# Designing a minibinder against an NlpC/P60 domain

The binder covers a largely hydrophobic patch where a helix of the target lies beside its strands, bordered by charged side chains and a loop bearing a phenylalanine. The target is an NlpC/P60 domain-containing protein from Opitutaceae, possibly just one domain of it, and the 64-residue minibinder meets it with two helices and their adjoining loops.

Target sequence: MKPYFHDEARRRALDADARSWVGTPFFRRGASKGPRGGVDCVMLAHELMVAAGAMTRETVFPGYSLDHAKHSTRSVMLRWILDLPQFAGRCVMVPVYEPPMPGDLVALKSGFSDHHLAVVIDFGQVVHAVERRGVIIHDIAETAFRGRVLYVLRLMEVFV

Starting binder: MTEEEKKEIARLVLKLIIDILYDEDEEVSDESFDLIVDLEERGLLSDEDIEKARKAIEDYRRRR

The structures here are predicted, and every statement about binding is inferred from them rather than measured. Each step edits the running best, initially the starting binder. Residues numbered up to 64 are the binder's, and those from 70 upward are the target's.

## The amino terminus and helix 2

The first step combines M1F and E26Q. The binder's M1 packs against target I81 and C91 and makes backbone hydrogen bonds to A88 and C91, while E26 rests on F112. Judged against the running best, the variant's predicted hold is far looser. No reliable pose emerges, so neither edit can be singled out, and both are dropped.

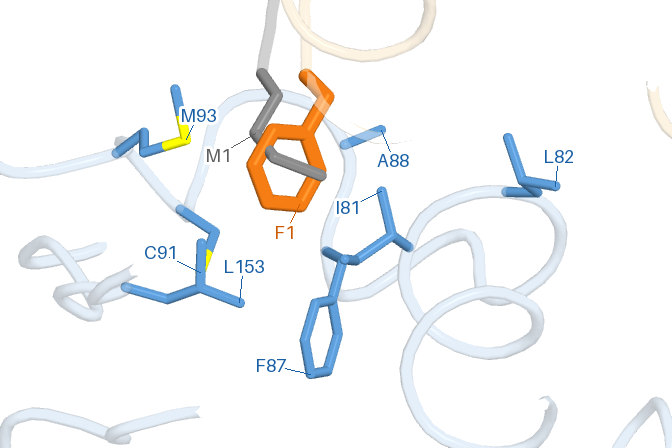
M1F near target I81, A88 and C91, with the old side chain gray, the new one orange and the target's residues blue. Here and below, any dashes link polar atoms that lie close in one sampled model; some don't hold up in repeat predictions, and the text doesn't count them.

Next come L35K and L39A in helix 2, where L35 lies against target R74 and L78, and L39 grazes L78 and L82. The prediction is a large regression from the running best. The binder's placement becomes uncertain, plausibly because the pair removes hydrophobic surface and brings a positive charge near R74.

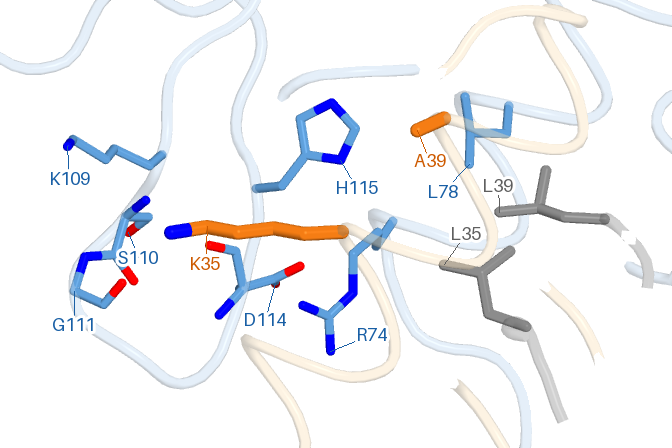
L35K and L39A, laid onto the earlier design's pose, with target R74, L78 and K109.

## Helix 1 and its neighbours

The following step pairs E5W with I17Y. E5 packs on target V92 and M93 and hydrogen-bonds to the M93 backbone, while I17 only brushes R74. With both edits present, the predicted hold stays about the same. W5 settles against I81, F87, C91 and L153, and Y17 hydrogen-bonds to R74. These gains may be offset by the loss of E5's contacts and M1's packing. Neither edit is kept.

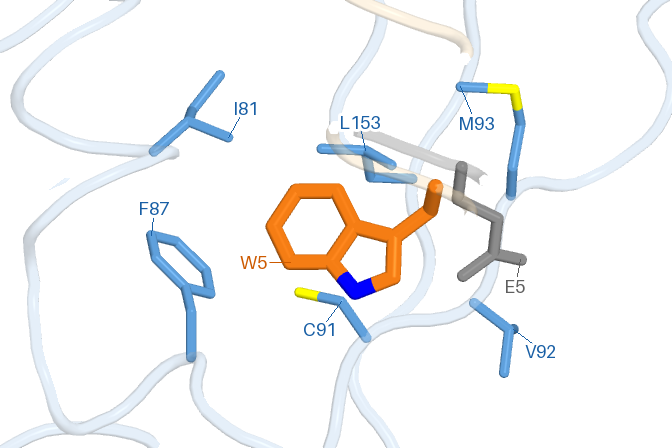
E5W among target I81, F87, C91 and L153.

I9V and L44D are tried together. I9 sits on target M93 and Y151, and L44, in a loop, has only glancing contact with L82. Predicted affinity decreases relative to the running best. There is no dependable pose to show whether the smaller side chain or the new charge is responsible.

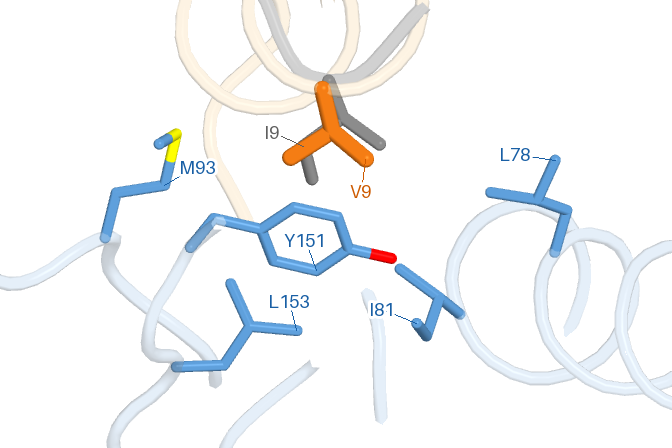
I9V, laid onto the earlier design's pose, near target M93, Y151 and L153.

E5F is then made alone, replacing the glutamate that contacts target V92 and M93. Against the running best, this variant's computed hold is looser. Its pose is uncertain, and in this background a phenyl ring apparently fails to make up for what the glutamate provides.

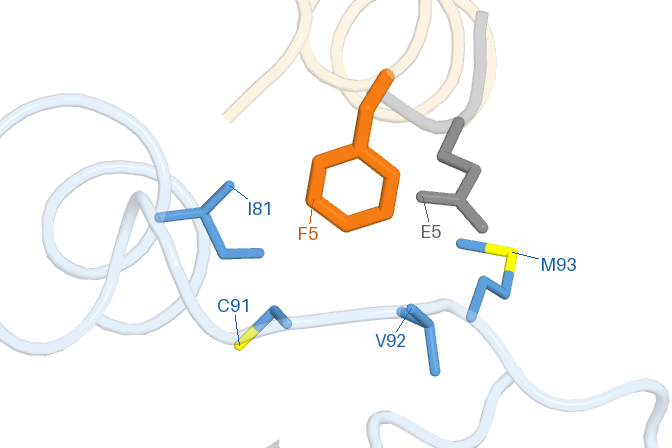
E5F beside target I81, C91, V92 and M93.

M1W comes with E31Y. M1 lies on target I81 and C91, while E31 packs on H71, S72 and S75 and hydrogen-bonds to S72. The model marks this pair as a large regression, with no trustworthy placement. Either ring may be too bulky for its site, and the starting design remains the running best.

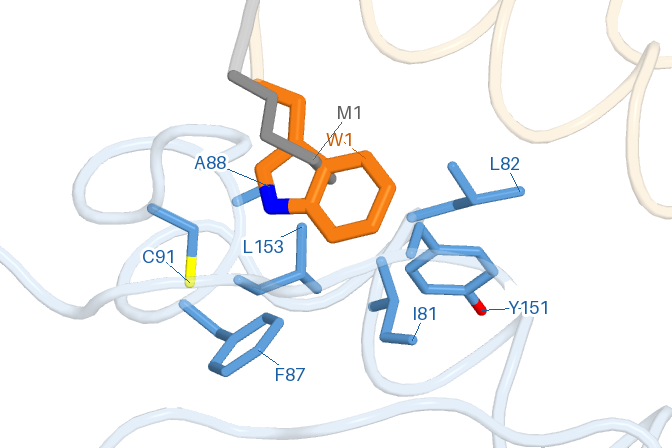
M1W, laid onto the earlier design's pose, near target I81, F87 and C91.

E5F returns, now with L12V. The glutamate contacts target V92 and M93, and L12 packs on Y151. Provided both edits are present, the hold is predicted to tighten. F5 lies against I81, C91, V92 and L153, and V12 touches M93 as well as Y151. Elsewhere K6 gains a hydrogen bond to the L82 backbone and E31 a salt bridge to R74, while M1 loses its packing.

Since E5F alone fares worse, L12V makes the difference in this background, perhaps because a shorter side chain lets helix 1 seat the ring. Both edits are carried forward.

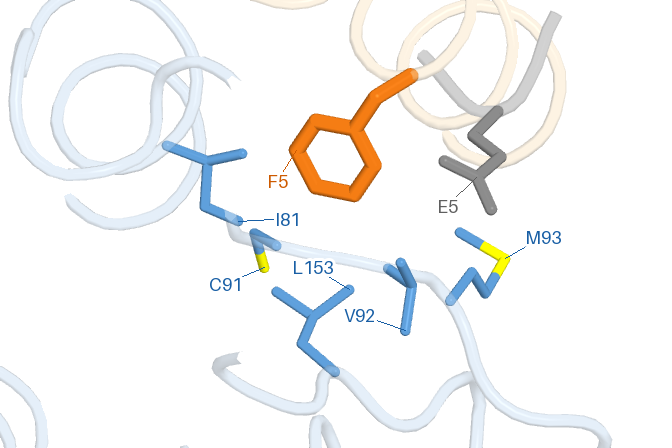
E5F against target I81, C91, V92 and L153.

V12Y changes the valine that now rests on target M93 and Y151. Predicted affinity falls sharply from the running best. No convincing pose is found, which fits the idea that this site has little room to spare.

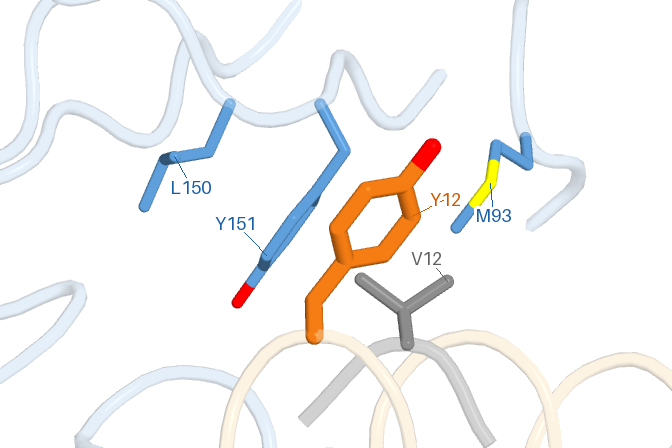
V12Y near target M93, L150 and Y151.

## The edges of the patch

S32Y replaces a helix 2 serine that hydrogen-bonds to target R74. Judged against the running best, the modelled hold is much looser, and the binder cannot be placed reliably. Tyrosine keeps a hydroxyl but carries it much farther out, so it probably cannot reproduce the serine's short-range bond.

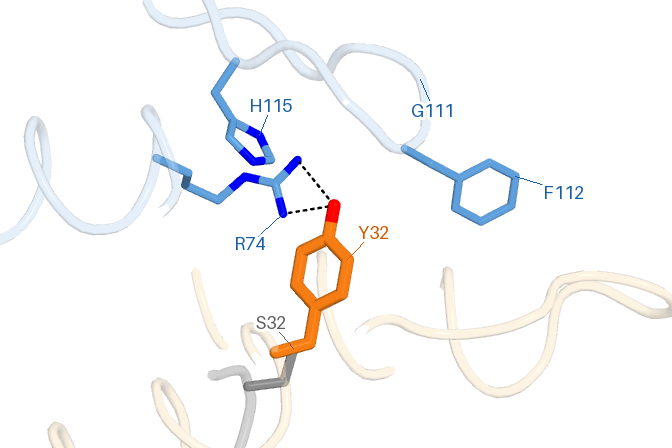
S32Y with target R74, F112 and H115.

E8Q alters a helix 1 glutamate that packs on target M93. The prediction is an improvement on the running best, and the edit is kept. Q8 still touches M93, and the binder's V28 now reaches F112. The contacts explain little, though a neutral amide may sit more comfortably beside methionine than a charge does.

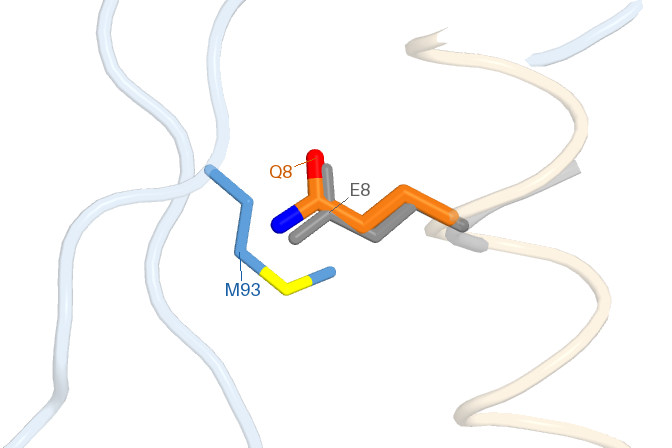
E8Q beside target M93.

D23M and V28L both change loop residues that lie against target F112. With these edits, the hold is expected to loosen greatly, and the pose is unresolved. Making this loop more hydrophobic may disturb its shape, although the two edits cannot be separated.

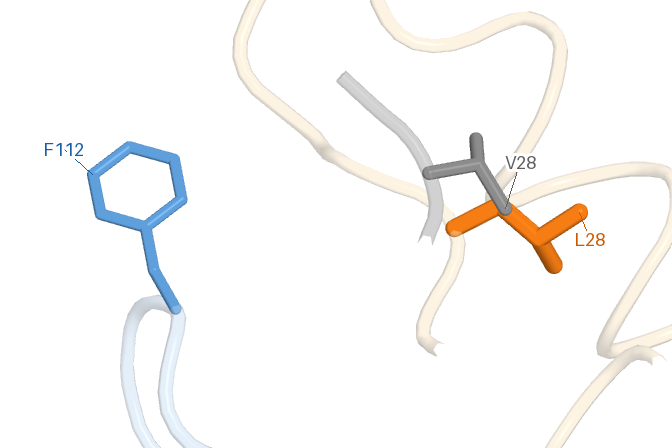
V28L next to target F112.

Q8K revisits the glutamine on target M93. Computed affinity drops steeply relative to the running best, leaving no credible pose. As glutamine outperforms both glutamate and lysine, the likely preference here is for an uncharged side chain.

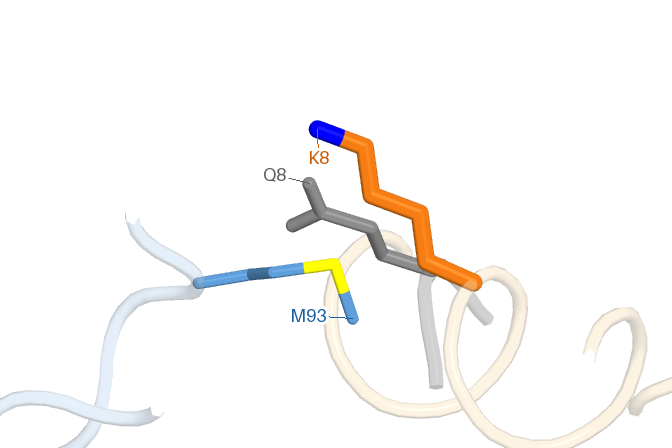
Q8K beside target M93.

E31D shortens the glutamate that forms a salt bridge with target R74 and hydrogen-bonds to S72, including its backbone. Compared with the running best, the predicted hold is looser. D31 retains the salt bridge and a bond to S72 but loses the backbone bond, and the binder's I9 and V28 slip off I81 and F112. Reach seems to matter here as well as charge.

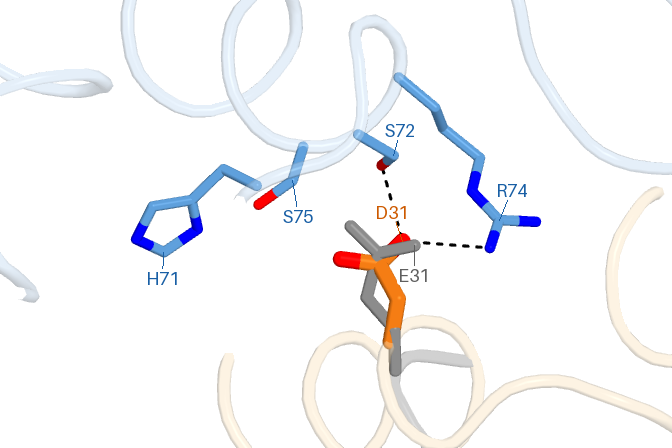
E31D with target S72, R74 and S75.

## The helix faces and the connecting loop

F5L is paired with K6Y. F5 contacts target I81, A88, C91, V92 and L153, while K6 packs on L82 and hydrogen-bonds to its backbone. The result is a large predicted regression, without a reliable pose. Losing the ring, the lysine's hydrogen bond, or both could account for it.

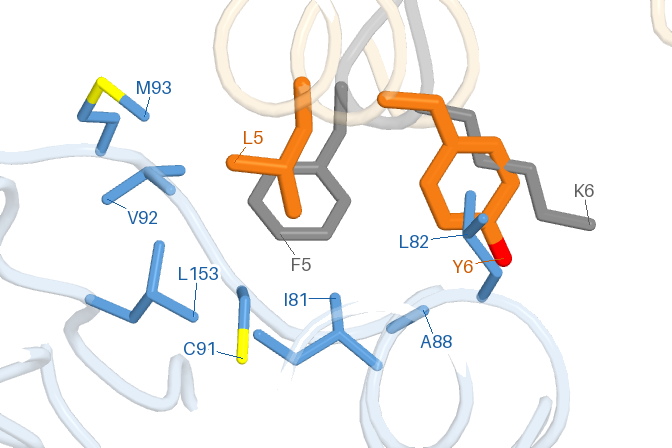
F5L and K6Y near target I81, L82, C91 and V92.

L16D and L39F change one leucine in each helix, L16 lying on target L150 and L39 on L78. Provided both are present, the modelled hold tightens, and this becomes the running best. D16 forms a salt bridge with K109 and a hydrogen bond with H115 while still touching L150, and F39 stays on L78. The binder's V12, V13 and L35 gain packing, although F5, I9 and V28 lose some.

A carboxylate plausibly suits the lysine and histidine here better than leucine does, but the credit belongs to the pair.

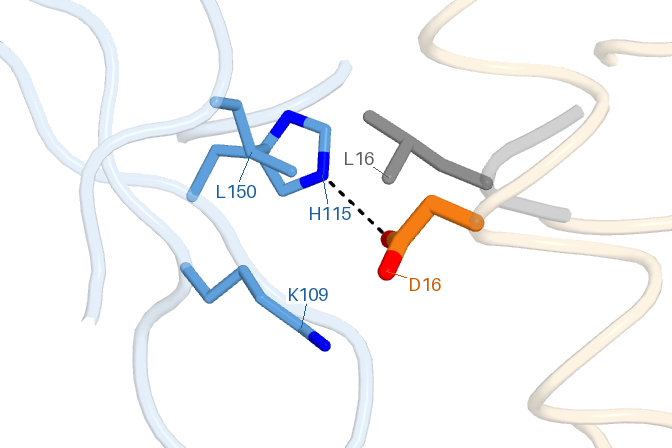
L16D with target K109, H115 and L150.

Q8H and L44F follow, with Q8 resting on target M93 and L44 just brushing L82. Predicted affinity is about maintained relative to the running best. H8 keeps the M93 contact, consistent with histidine being mostly neutral, and F44 still hardly reaches L82. Gains elsewhere at L82 seem to balance packing lost at V92, M93 and L78. The edits are not retained.

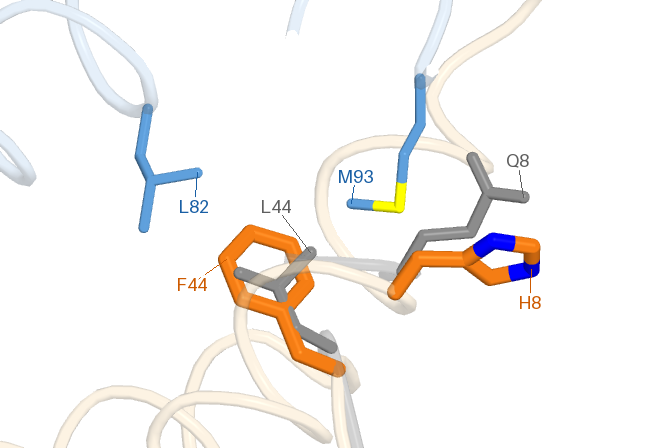
Q8H and L44F with target M93 and L82.

F5Y is combined with I9V. F5 now packs on target I81, C91 and V92, and I9 on M93 and L153. Judged against the running best, the predicted hold is firmer, and both edits are kept. Y5 preserves the ring's packing, adds F87 and hydrogen-bonds to the I81 backbone, while V9 touches M93, Y151 and L153.

The hydroxyl may anchor the ring while the smaller valine makes room for it. I9V fared worse alongside L44D in the starting design, so it cannot be called favorable in itself.

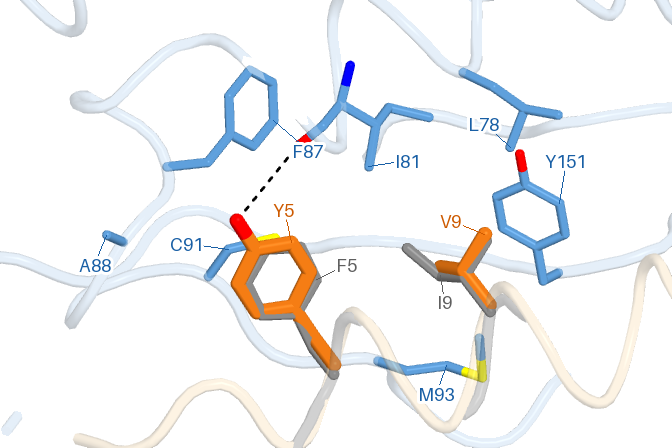
F5Y and I9V among target I81, F87, C91, M93 and Y151.

E26L comes with E31H. E26 lies on target F112, and E31 hydrogen-bonds to S72 and S75 and pairs with R74. The prediction is a regression from the running best. L26 still packs on F112, but H31 merely grazes K70 and R74. The lost polar bonds are the likelier cause, in keeping with E31D, though this step does not isolate them.

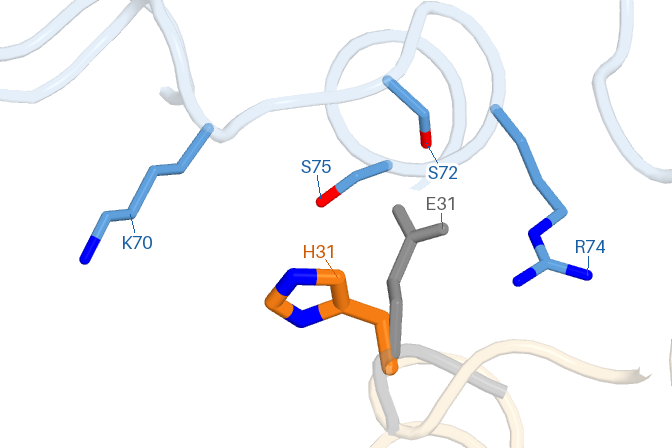
E31H near target K70, S72, R74 and S75.

## What the target wants from a binder

The best design overall is the one produced by F5Y and I9V. It differs from the start by E5Y, E8Q, I9V, L12V, L16D and L39F, has a confidently modelled interface, and is predicted to bind far better.

Final binder: MTEEYKKQVARVVLKDIIDILYDEDEEVSDESFDLIVDFEERGLLSDEDIEKARKAIEDYRRRR

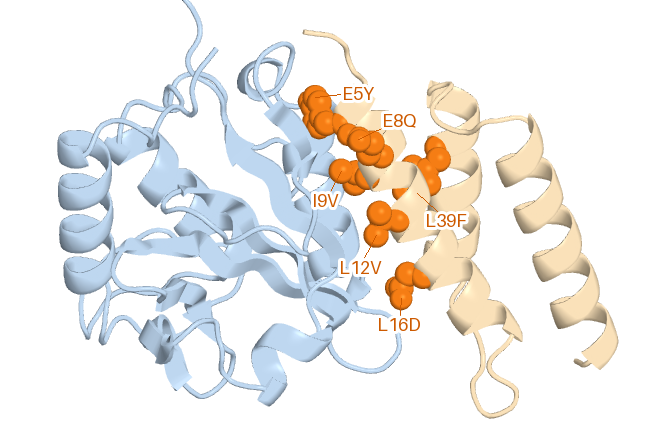
The final complex, with the target pale blue, the binder pale orange and the side chains that differ from the start as orange spheres.

On helix 1, the predictions favor a tyrosine at binder position 5, packing against target I81, F87, C91 and V92 and bonding to the I81 backbone. A ring there pays off only in combination, with compact valines at 12 and, in the best design, at 9 covering M93 and Y151. Position 8 prefers a neutral side chain beside M93. K6 holds the L82 backbone, and an aspartate at 16 complements K109 and H115.

On helix 2, the favored design places hydrophobic side chains at 35 and 39 over target L78, with R42 pairing with D83. The polar edge around S72, R74 and S75 appears to want a full-length glutamate at 31 and a small serine at 32. Between these regions, the binder's I20, D23 and E26 cover F112.

The predictions argue most directly against tyrosine at 12 or 32, lysine at 8 and a shortened acid at 31. With less certainty, since those edits came in pairs, they also disfavor aromatics at position 1, stripping the leucines from helix 2 and adding hydrophobic bulk to the loop over F112.